A glutamate on a helix, with aromatic side chains to one side and an arginine a turn away, marks this site on a terminase from Alphaproteobacteria. The binder is a nanobody, numbered sequentially along its chain. All structures and outcomes here are computed predictions, and real binding may differ.

The target, possibly one domain of the protein: MTRLSEMPQATQAGILCNDPQFQKFAATKSGFRGGQFTAQAAAEYLRTTCKIKSRRDLNTDTDAQTNFNALQTEFDAWRGKIASQR

The starting nanobody: EVQLVESGGGLVQPGGSLRLSCAASGRPSNVLMMGWYRQAPGKGRELVAGIFVRSGATGYADSVKGRFTISRDNAKNTLYLQMNSLRPEDTAVYYCAFPKGPISTSTSDDYRYWGQGTLVTVSS

A model of the two together, with the target as the first chain:
């Protein structure tokens, strides 16, 4: 397994919370300019944004899945992935 | 219902320290994060420190990281901001804030309870 998008969304969320770039993104989106969250704070940010109590809800709750997809799109844009092209 | 009262501001020399307190007269349901904001003259409010209610995990703006520490005393329903190594750039009115409901990613002032603020002046 090499691509995040190929995993169940609950697994993707777990990987994101430990990703230093996502931790910086989460801190920035929470208003902390130049900050970086711990994995624990990033996980609370993710749960709040997706309006869930547990990451496992991403595997079954369609509203949560929509929120998570939007979150990933925002993170990809922030990381410059979409704008970073040849 | 929540009423917030900040205190501890004052005049201090560069390199000095201050400890701000925020006394709350209640706790909003589903509060996920409490924060300290500041507003310098002619500028918008900025979030400088936050603490997640459930886990106690903290976050800081880069400009204050390593110098400011947010903490809380749940028994006293009080939020603190310890400010060390103060700089003239830290001069601002400092506000504590609690969201009116669950924080979802909002940085908008419209979604938070605010106190009246406490002035911190850092000057030689």

That glutamate, target Glu44, meets the binder's CDR2 loop, forming a salt bridge with Arg54 and a hydrogen bond with Ser55. In the binder's framework, Leu47 rests on target Gly31 and Phe32, and Asp62 makes a backbone hydrogen bond with target Arg33. Each mutant carries substitutions in the binder and is compared with the working design, the best so far.

In p.Phe52Trp + p.Gly59Gln, the original phenylalanine lies against target Phe37, Ala41 and Glu44, while the glycine grazes target Phe32 and Phe37. The mutant is a poorer predicted binder. It has no reliable placement, perhaps because two larger side chains crowd the interface.

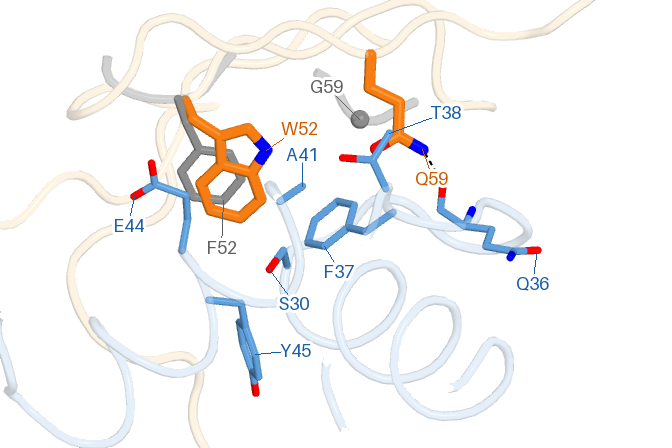
Close-up of p.Phe52Trp + p.Gly59Gln, with old side chains gray, new ones orange and target residues, including Phe37, Ala41 and Glu44, blue. Here and below, any dashes link polar atoms that lie close in one sampled model; the description keeps to bonds found in a majority of the models.

The pair p.Arg54Tyr + p.Thr58Phe replaces the salt-bridging arginine and a threonine with no steady contact. This is expected to be a weaker binder. Its pose is uncertain, but losing the positive charge opposite target Glu44 is a plausible cost.

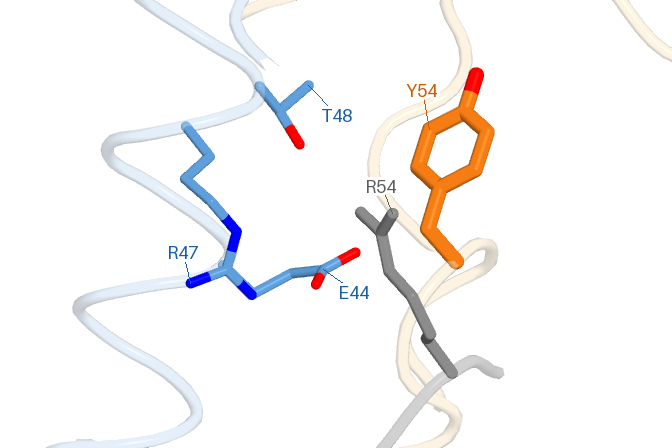
Substitution p.Arg54Tyr beside target Glu44, Arg47 and Thr48.

With p.Leu32Asp + p.Ile103Val, a CDR1 leucine resting on target Thr48 changes along with a CDR3 isoleucine that has no regular partner. The result is a far better predicted binder and becomes the working design. Asp32 still touches target Thr48, and Val103 now meets target Ser30. The shorter valine may let CDR3 settle closer, though either substitution could be responsible.

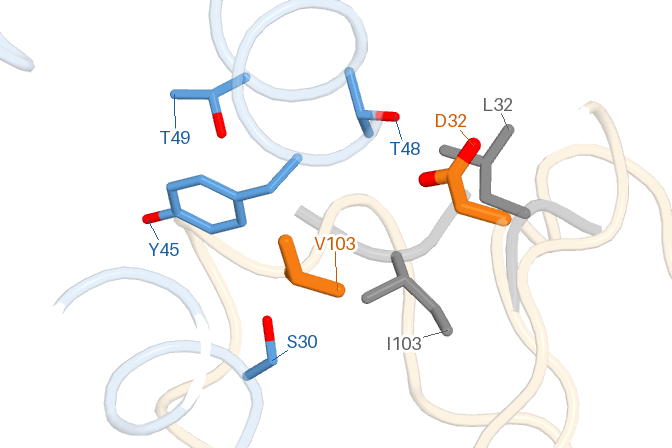
Substitutions p.Leu32Asp + p.Ile103Val near target Ser30, Tyr45 and Thr48, with the old binder laid onto the new pose.

In CDR2, p.Phe52Leu + p.Ala57Thr alters the ring, which now also touches target Tyr45, and an alanine against target Gln40 and Ala41. A much weaker binder is expected. No dependable pose emerges; leucine may cover the aromatic patch poorly, or threonine may crowd the helix.

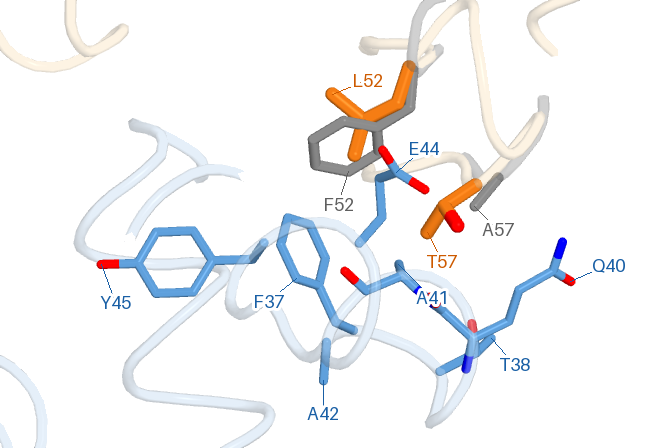
Substitutions p.Phe52Leu + p.Ala57Thr laid onto the earlier pose, near target Phe37, Gln40, Ala41 and Tyr45.

Both polar partners of target Glu44 change in p.Arg54Ser + p.Ser55Thr. This mutant is a far poorer predicted binder. Ser54 hydrogen-bonds to the glutamate and Thr55 leans on it, but the salt bridge, the hydrogen bond from position 55 and binder Asp62's backbone bond are gone. A neutral hydroxyl seems a poor replacement for that arrangement.

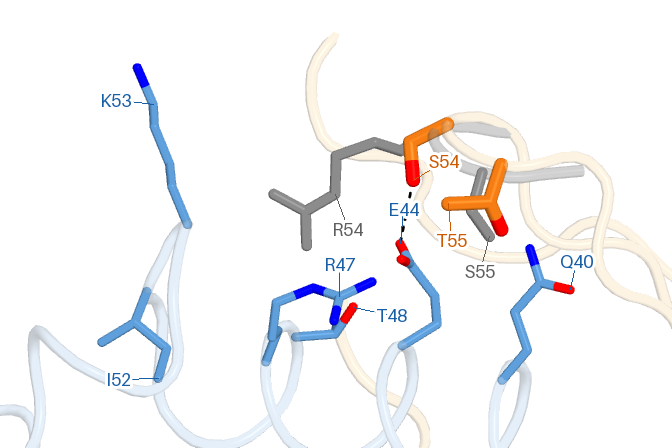
Substitutions p.Arg54Ser + p.Ser55Thr around target Glu44 and Arg47.

Neither CDR3 residue replaced in p.Pro99Tyr + p.Thr107Asp steadily touches the target. The mutant is expected to be a stronger binder, and both substitutions are kept. The new residues make no steady contact either, leaving the gain unexplained.

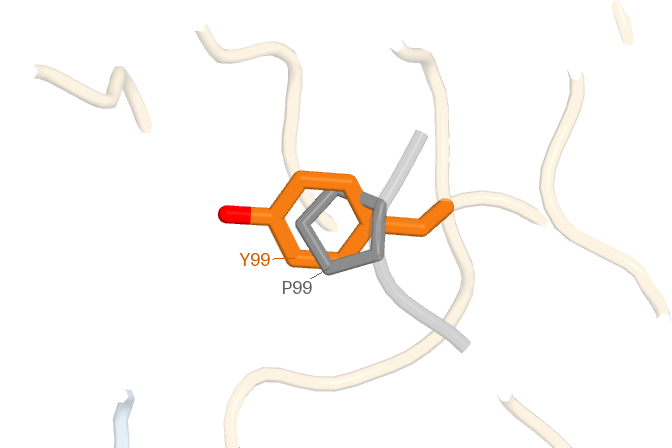
Substitution p.Pro99Tyr, with no target residue close enough to draw.

Next, p.Ala57Asp + p.Ser104Asp changes the alanine on target Gln40 and Ala41 and a CDR3 serine brushing target Lys29. The prediction is for a much weaker binder. The complex cannot be placed with confidence; a carboxylate at binder position 57 might crowd the helix or be repelled by target Glu44.

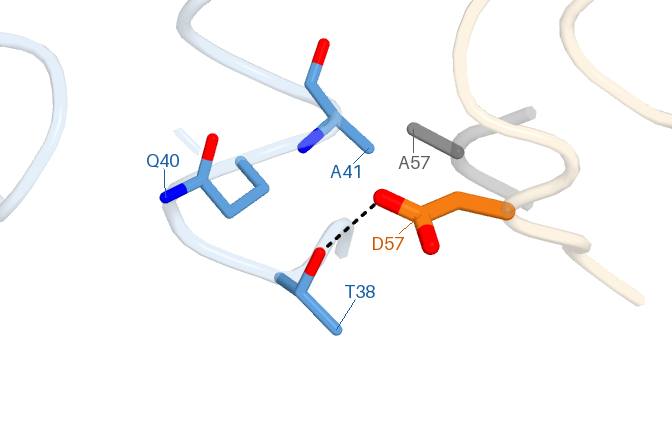
Substitution p.Ala57Asp beside target Thr38, Gln40 and Ala41.

Two glycines gain side chains in p.Gly59Ser + p.Gly101Tyr, the first skimming target Phe32 and Phe37, the second target Thr48. This gives a far poorer predicted binder. Ser59 presses on both phenylalanines, and Tyr101 hydrogen-bonds to target Ser30 and contacts target Tyr45 and Thr48. However, the pose shifts and binder Arg54, Ala57 and Asp62 lose contacts, suggesting that these side chains displace the existing interface.

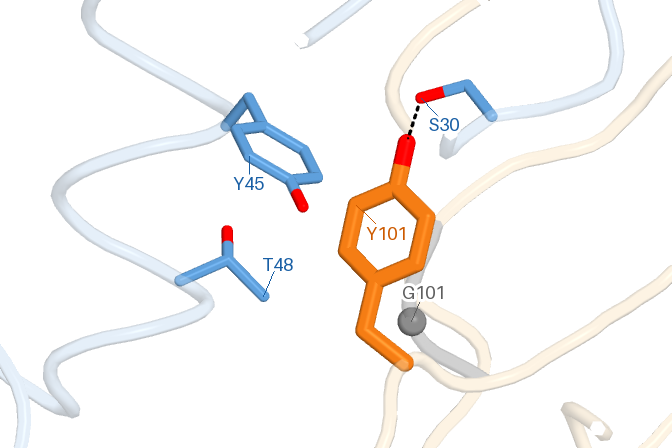
Substitution p.Gly101Tyr among target Ser30, Tyr45 and Thr48.

The mutant p.Asp32Arg + p.Gly50Trp replaces the aspartate on target Thr48 and a CDR2 glycine just reaching target Phe32. It is expected to be a far weaker binder. Without a trustworthy pose, crowding by tryptophan and the charge reversal both remain possible causes.

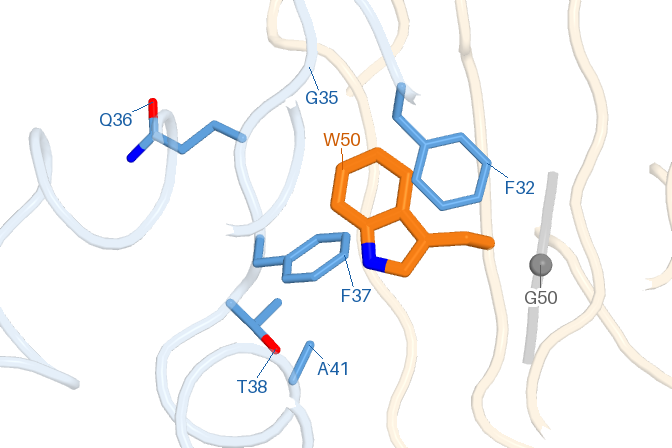
Substitution p.Gly50Trp near target Phe32 and Phe37.

In p.Met34Glu + p.Val53Thr, neither the CDR1 methionine nor the CDR2 valine has a lasting target contact. A poorer predicted binder results. The replacements also stay off the target, yet binder Arg54 loses its packing on target Glu44 and a hydrogen bond to the target Ile52 backbone, so the effect may be indirect.

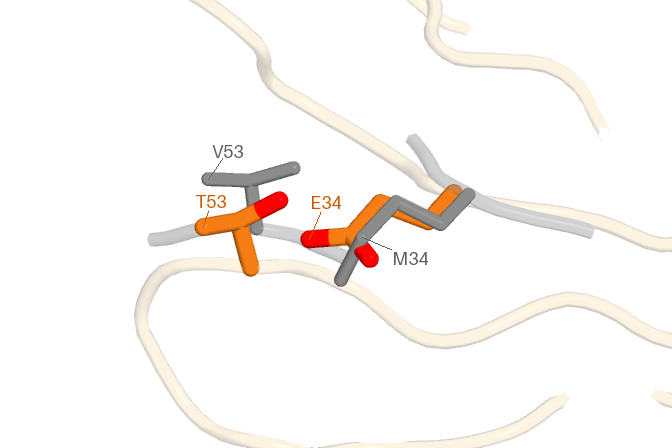
Substitutions p.Met34Glu + p.Val53Thr, with no target residue within drawing range.

With p.Phe52Leu + p.Ser104Asn, the ring against target Phe37 and Tyr45 changes alongside the serine near target Lys29. A much weaker binder is expected. Both leucine mutants lack a convincing pose, which suggests the ring matters, although neither isolates it.

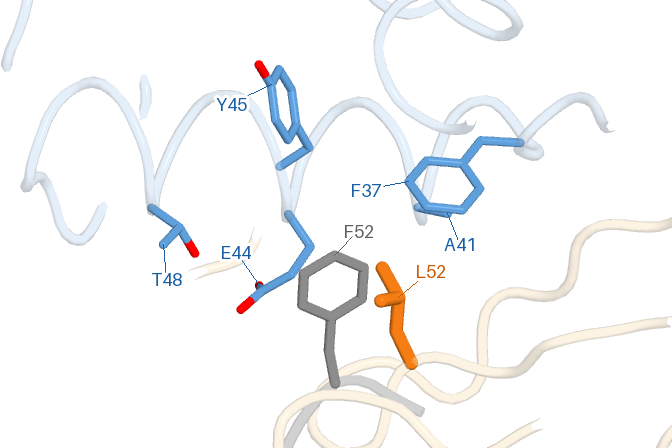
Substitution p.Phe52Leu facing target Phe37, Ala41, Glu44 and Tyr45.

The noncontacting methionine changes in p.Met34Lys + p.Gly101Leu, together with the CDR3 glycine near target Thr48. Expected to be a stronger binder, this becomes the working design. Lys34 makes no steady contact, while Leu101 lies on target Ser30 and Tyr45. Binder Met33 moves from target Phe32 to Ser30, binder Tyr99 hydrogen-bonds to that serine's backbone, and binder Pro102 meets target Lys29. This closer seating of CDR3 probably outweighs contacts lost by binder Ala57 and Asp62.

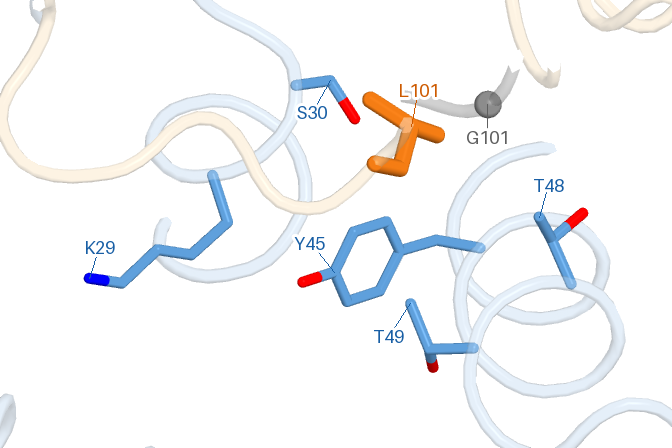
Substitution p.Gly101Leu near target Ser30, Tyr45 and Thr48.

Two residues without regular target partners change in p.Asn30Gly + p.Val53Thr. Predicted binding is essentially unchanged, and the working design stays. Neither replacement engages the target. Binder Arg54 again loses its bond to target Ile52, which may therefore be dispensable.

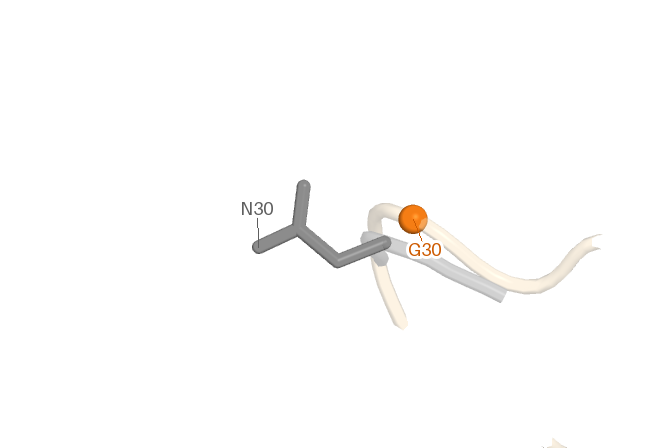
Substitution p.Asn30Gly, with no target residue near enough to show.

In p.Tyr99Pro + p.Pro102Phe, the outgoing tyrosine bonds to the target Ser30 backbone and the outgoing proline touches target Lys29 and Tyr45. The mutant is a poorer predicted binder. Phe102 reaches target Tyr45 and Thr48, but Pro99 has no steady contact and binder Val103 loses a backbone hydrogen bond to target Lys29. Binder Met33, Ala57 and Asp62 regain their earlier contacts, as though the nanobody rocks back.

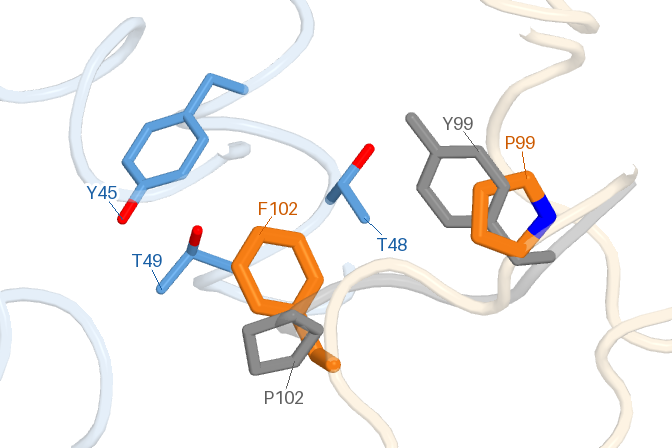
Substitutions p.Tyr99Pro + p.Pro102Phe with target Tyr45, Thr48 and Thr49, the old binder laid onto the new pose.

The pair p.Phe52Tyr + p.Arg54Tyr alters the ring on the aromatic patch and the arginine bridging to target Glu44. It is expected to be a far weaker binder. Tyr52 keeps most ring contacts and hydrogen-bonds to target Ser30, but Tyr54 only grazes target Ile52. The missing salt bridge is a likely contributor.

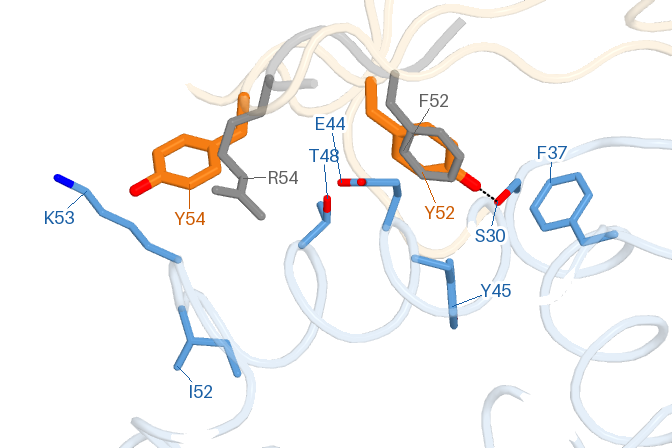
Substitutions p.Phe52Tyr + p.Arg54Tyr among target Ser30, Phe37, Glu44 and Ile52.

For p.Asp32Gln + p.Leu101Ile, the original residues rest on target Thr48 and on target Ser30 and Tyr45, respectively. A far poorer predicted binder results. Gln32 holds its contact, but Ile101 retains only target Tyr45, and binder Pro102 and Val103 lose their hold on target Lys29. Isoleucine's branching near the backbone may unseat the loop.

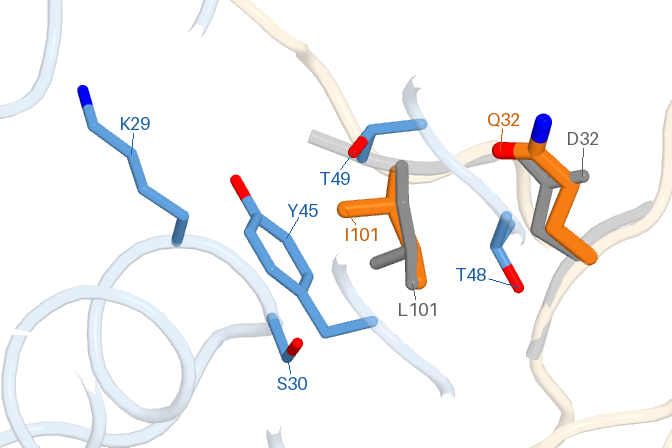
Substitutions p.Asp32Gln + p.Leu101Ile near target Lys29, Ser30, Tyr45 and Thr48.

Next, p.Tyr99Leu + p.Val103Ile replaces the residues hydrogen-bonded to the target backbone at Ser30 and Lys29. A weaker binder is expected. Leu99 has no regular partner and Ile103 merely brushes target Lys29 and Thr49. Losing both bonds probably loosens CDR3.

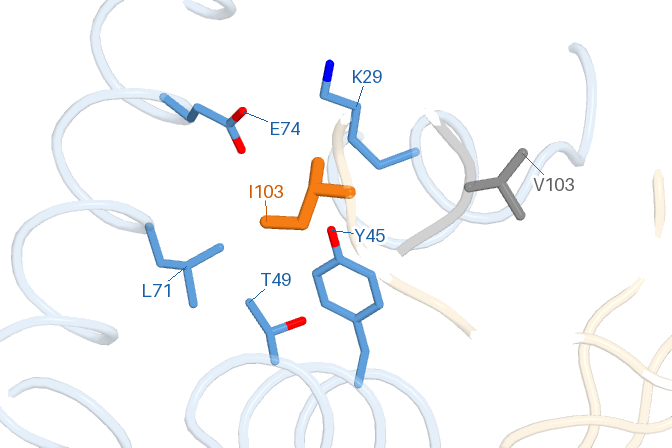
Substitution p.Val103Ile near target Lys29, Tyr45 and Thr49, with the old binder laid onto the new pose.

In p.Ser55Arg + p.Pro102Gly, the serine bonded to target Glu44 changes with the proline on target Lys29 and Tyr45. This is a comparable predicted binder and is not kept. Arg55 touches the like-charged target Arg47 and bonds to the target Lys53 backbone, while the binder backbone at 55 to 57 bonds to target Glu44. Gly102 makes only glancing contact and binder Val103 loses its backbone bond, so gains and losses may cancel.

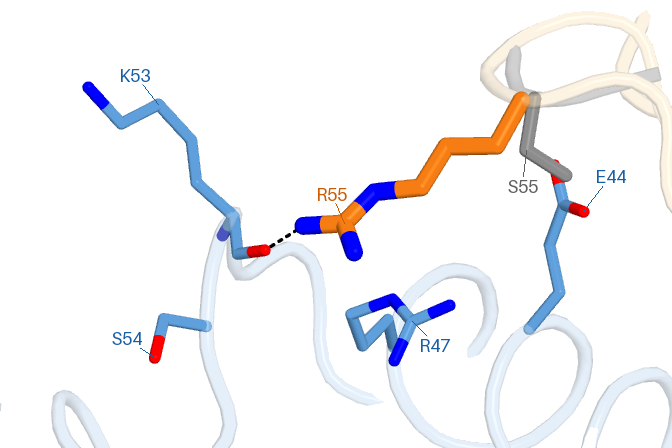
Substitution p.Ser55Arg beside target Glu44, Arg47 and Lys53.

With p.Arg54Trp + p.Ala57Tyr, aromatics replace the salt-bridging arginine and an alanine skimming target Ala41 and Glu44. The mutant is a poorer predicted binder. Trp54 lies on target Thr48 and Tyr57 on target Gln40, Ala41 and Glu44, apparently too little to repay the salt bridge and packing lost by binder Phe52 and Ser55.

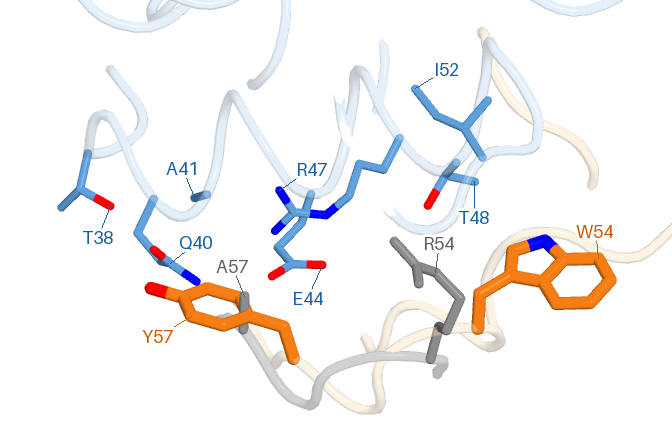
Substitutions p.Arg54Trp + p.Ala57Tyr along target Gln40, Ala41, Glu44 and Thr48.

The best design overall carries p.Leu32Asp + p.Met34Lys + p.Pro99Tyr + p.Gly101Leu + p.Ile103Val + p.Thr107Asp. It is a far better predicted binder than the start, with a confidently modelled interface.

Its sequence: EVQLVESGGGLVQPGGSLRLSCAASGRPSNVDMKGWYRQAPGKGRELVAGIFVRSGATGYADSVKGRFTISRDNAKNTLYLQMNSLRPEDTAVYYCAFYKLPVSTSDSDDYRYWGQGTLVTVSS

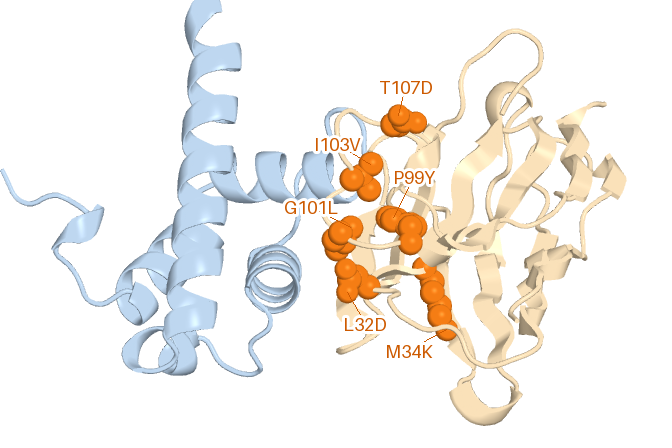
The whole final complex, target pale blue and binder pale orange, with side chains that differ from the start as orange spheres.

The predictions favor a binder that holds this target in two places, though paired substitutions make single-residue preferences inferences. In CDR2, they favor phenylalanine at 52 against target Phe37 and Tyr45, arginine at 54 opposite target Glu44, and a hydrogen-bond donor at 55. In CDR3, they favor Tyr99 and Val103 bonding to the target backbone at Ser30 and Lys29, with Leu101 and Pro102 covering target Tyr45. In CDR1, they favor a short aspartate at 32 against target Thr48. They disfavor removing the charge at binder position 54, enlarging the small residues at 50, 57 and 59, and placing isoleucine at 101 or 103.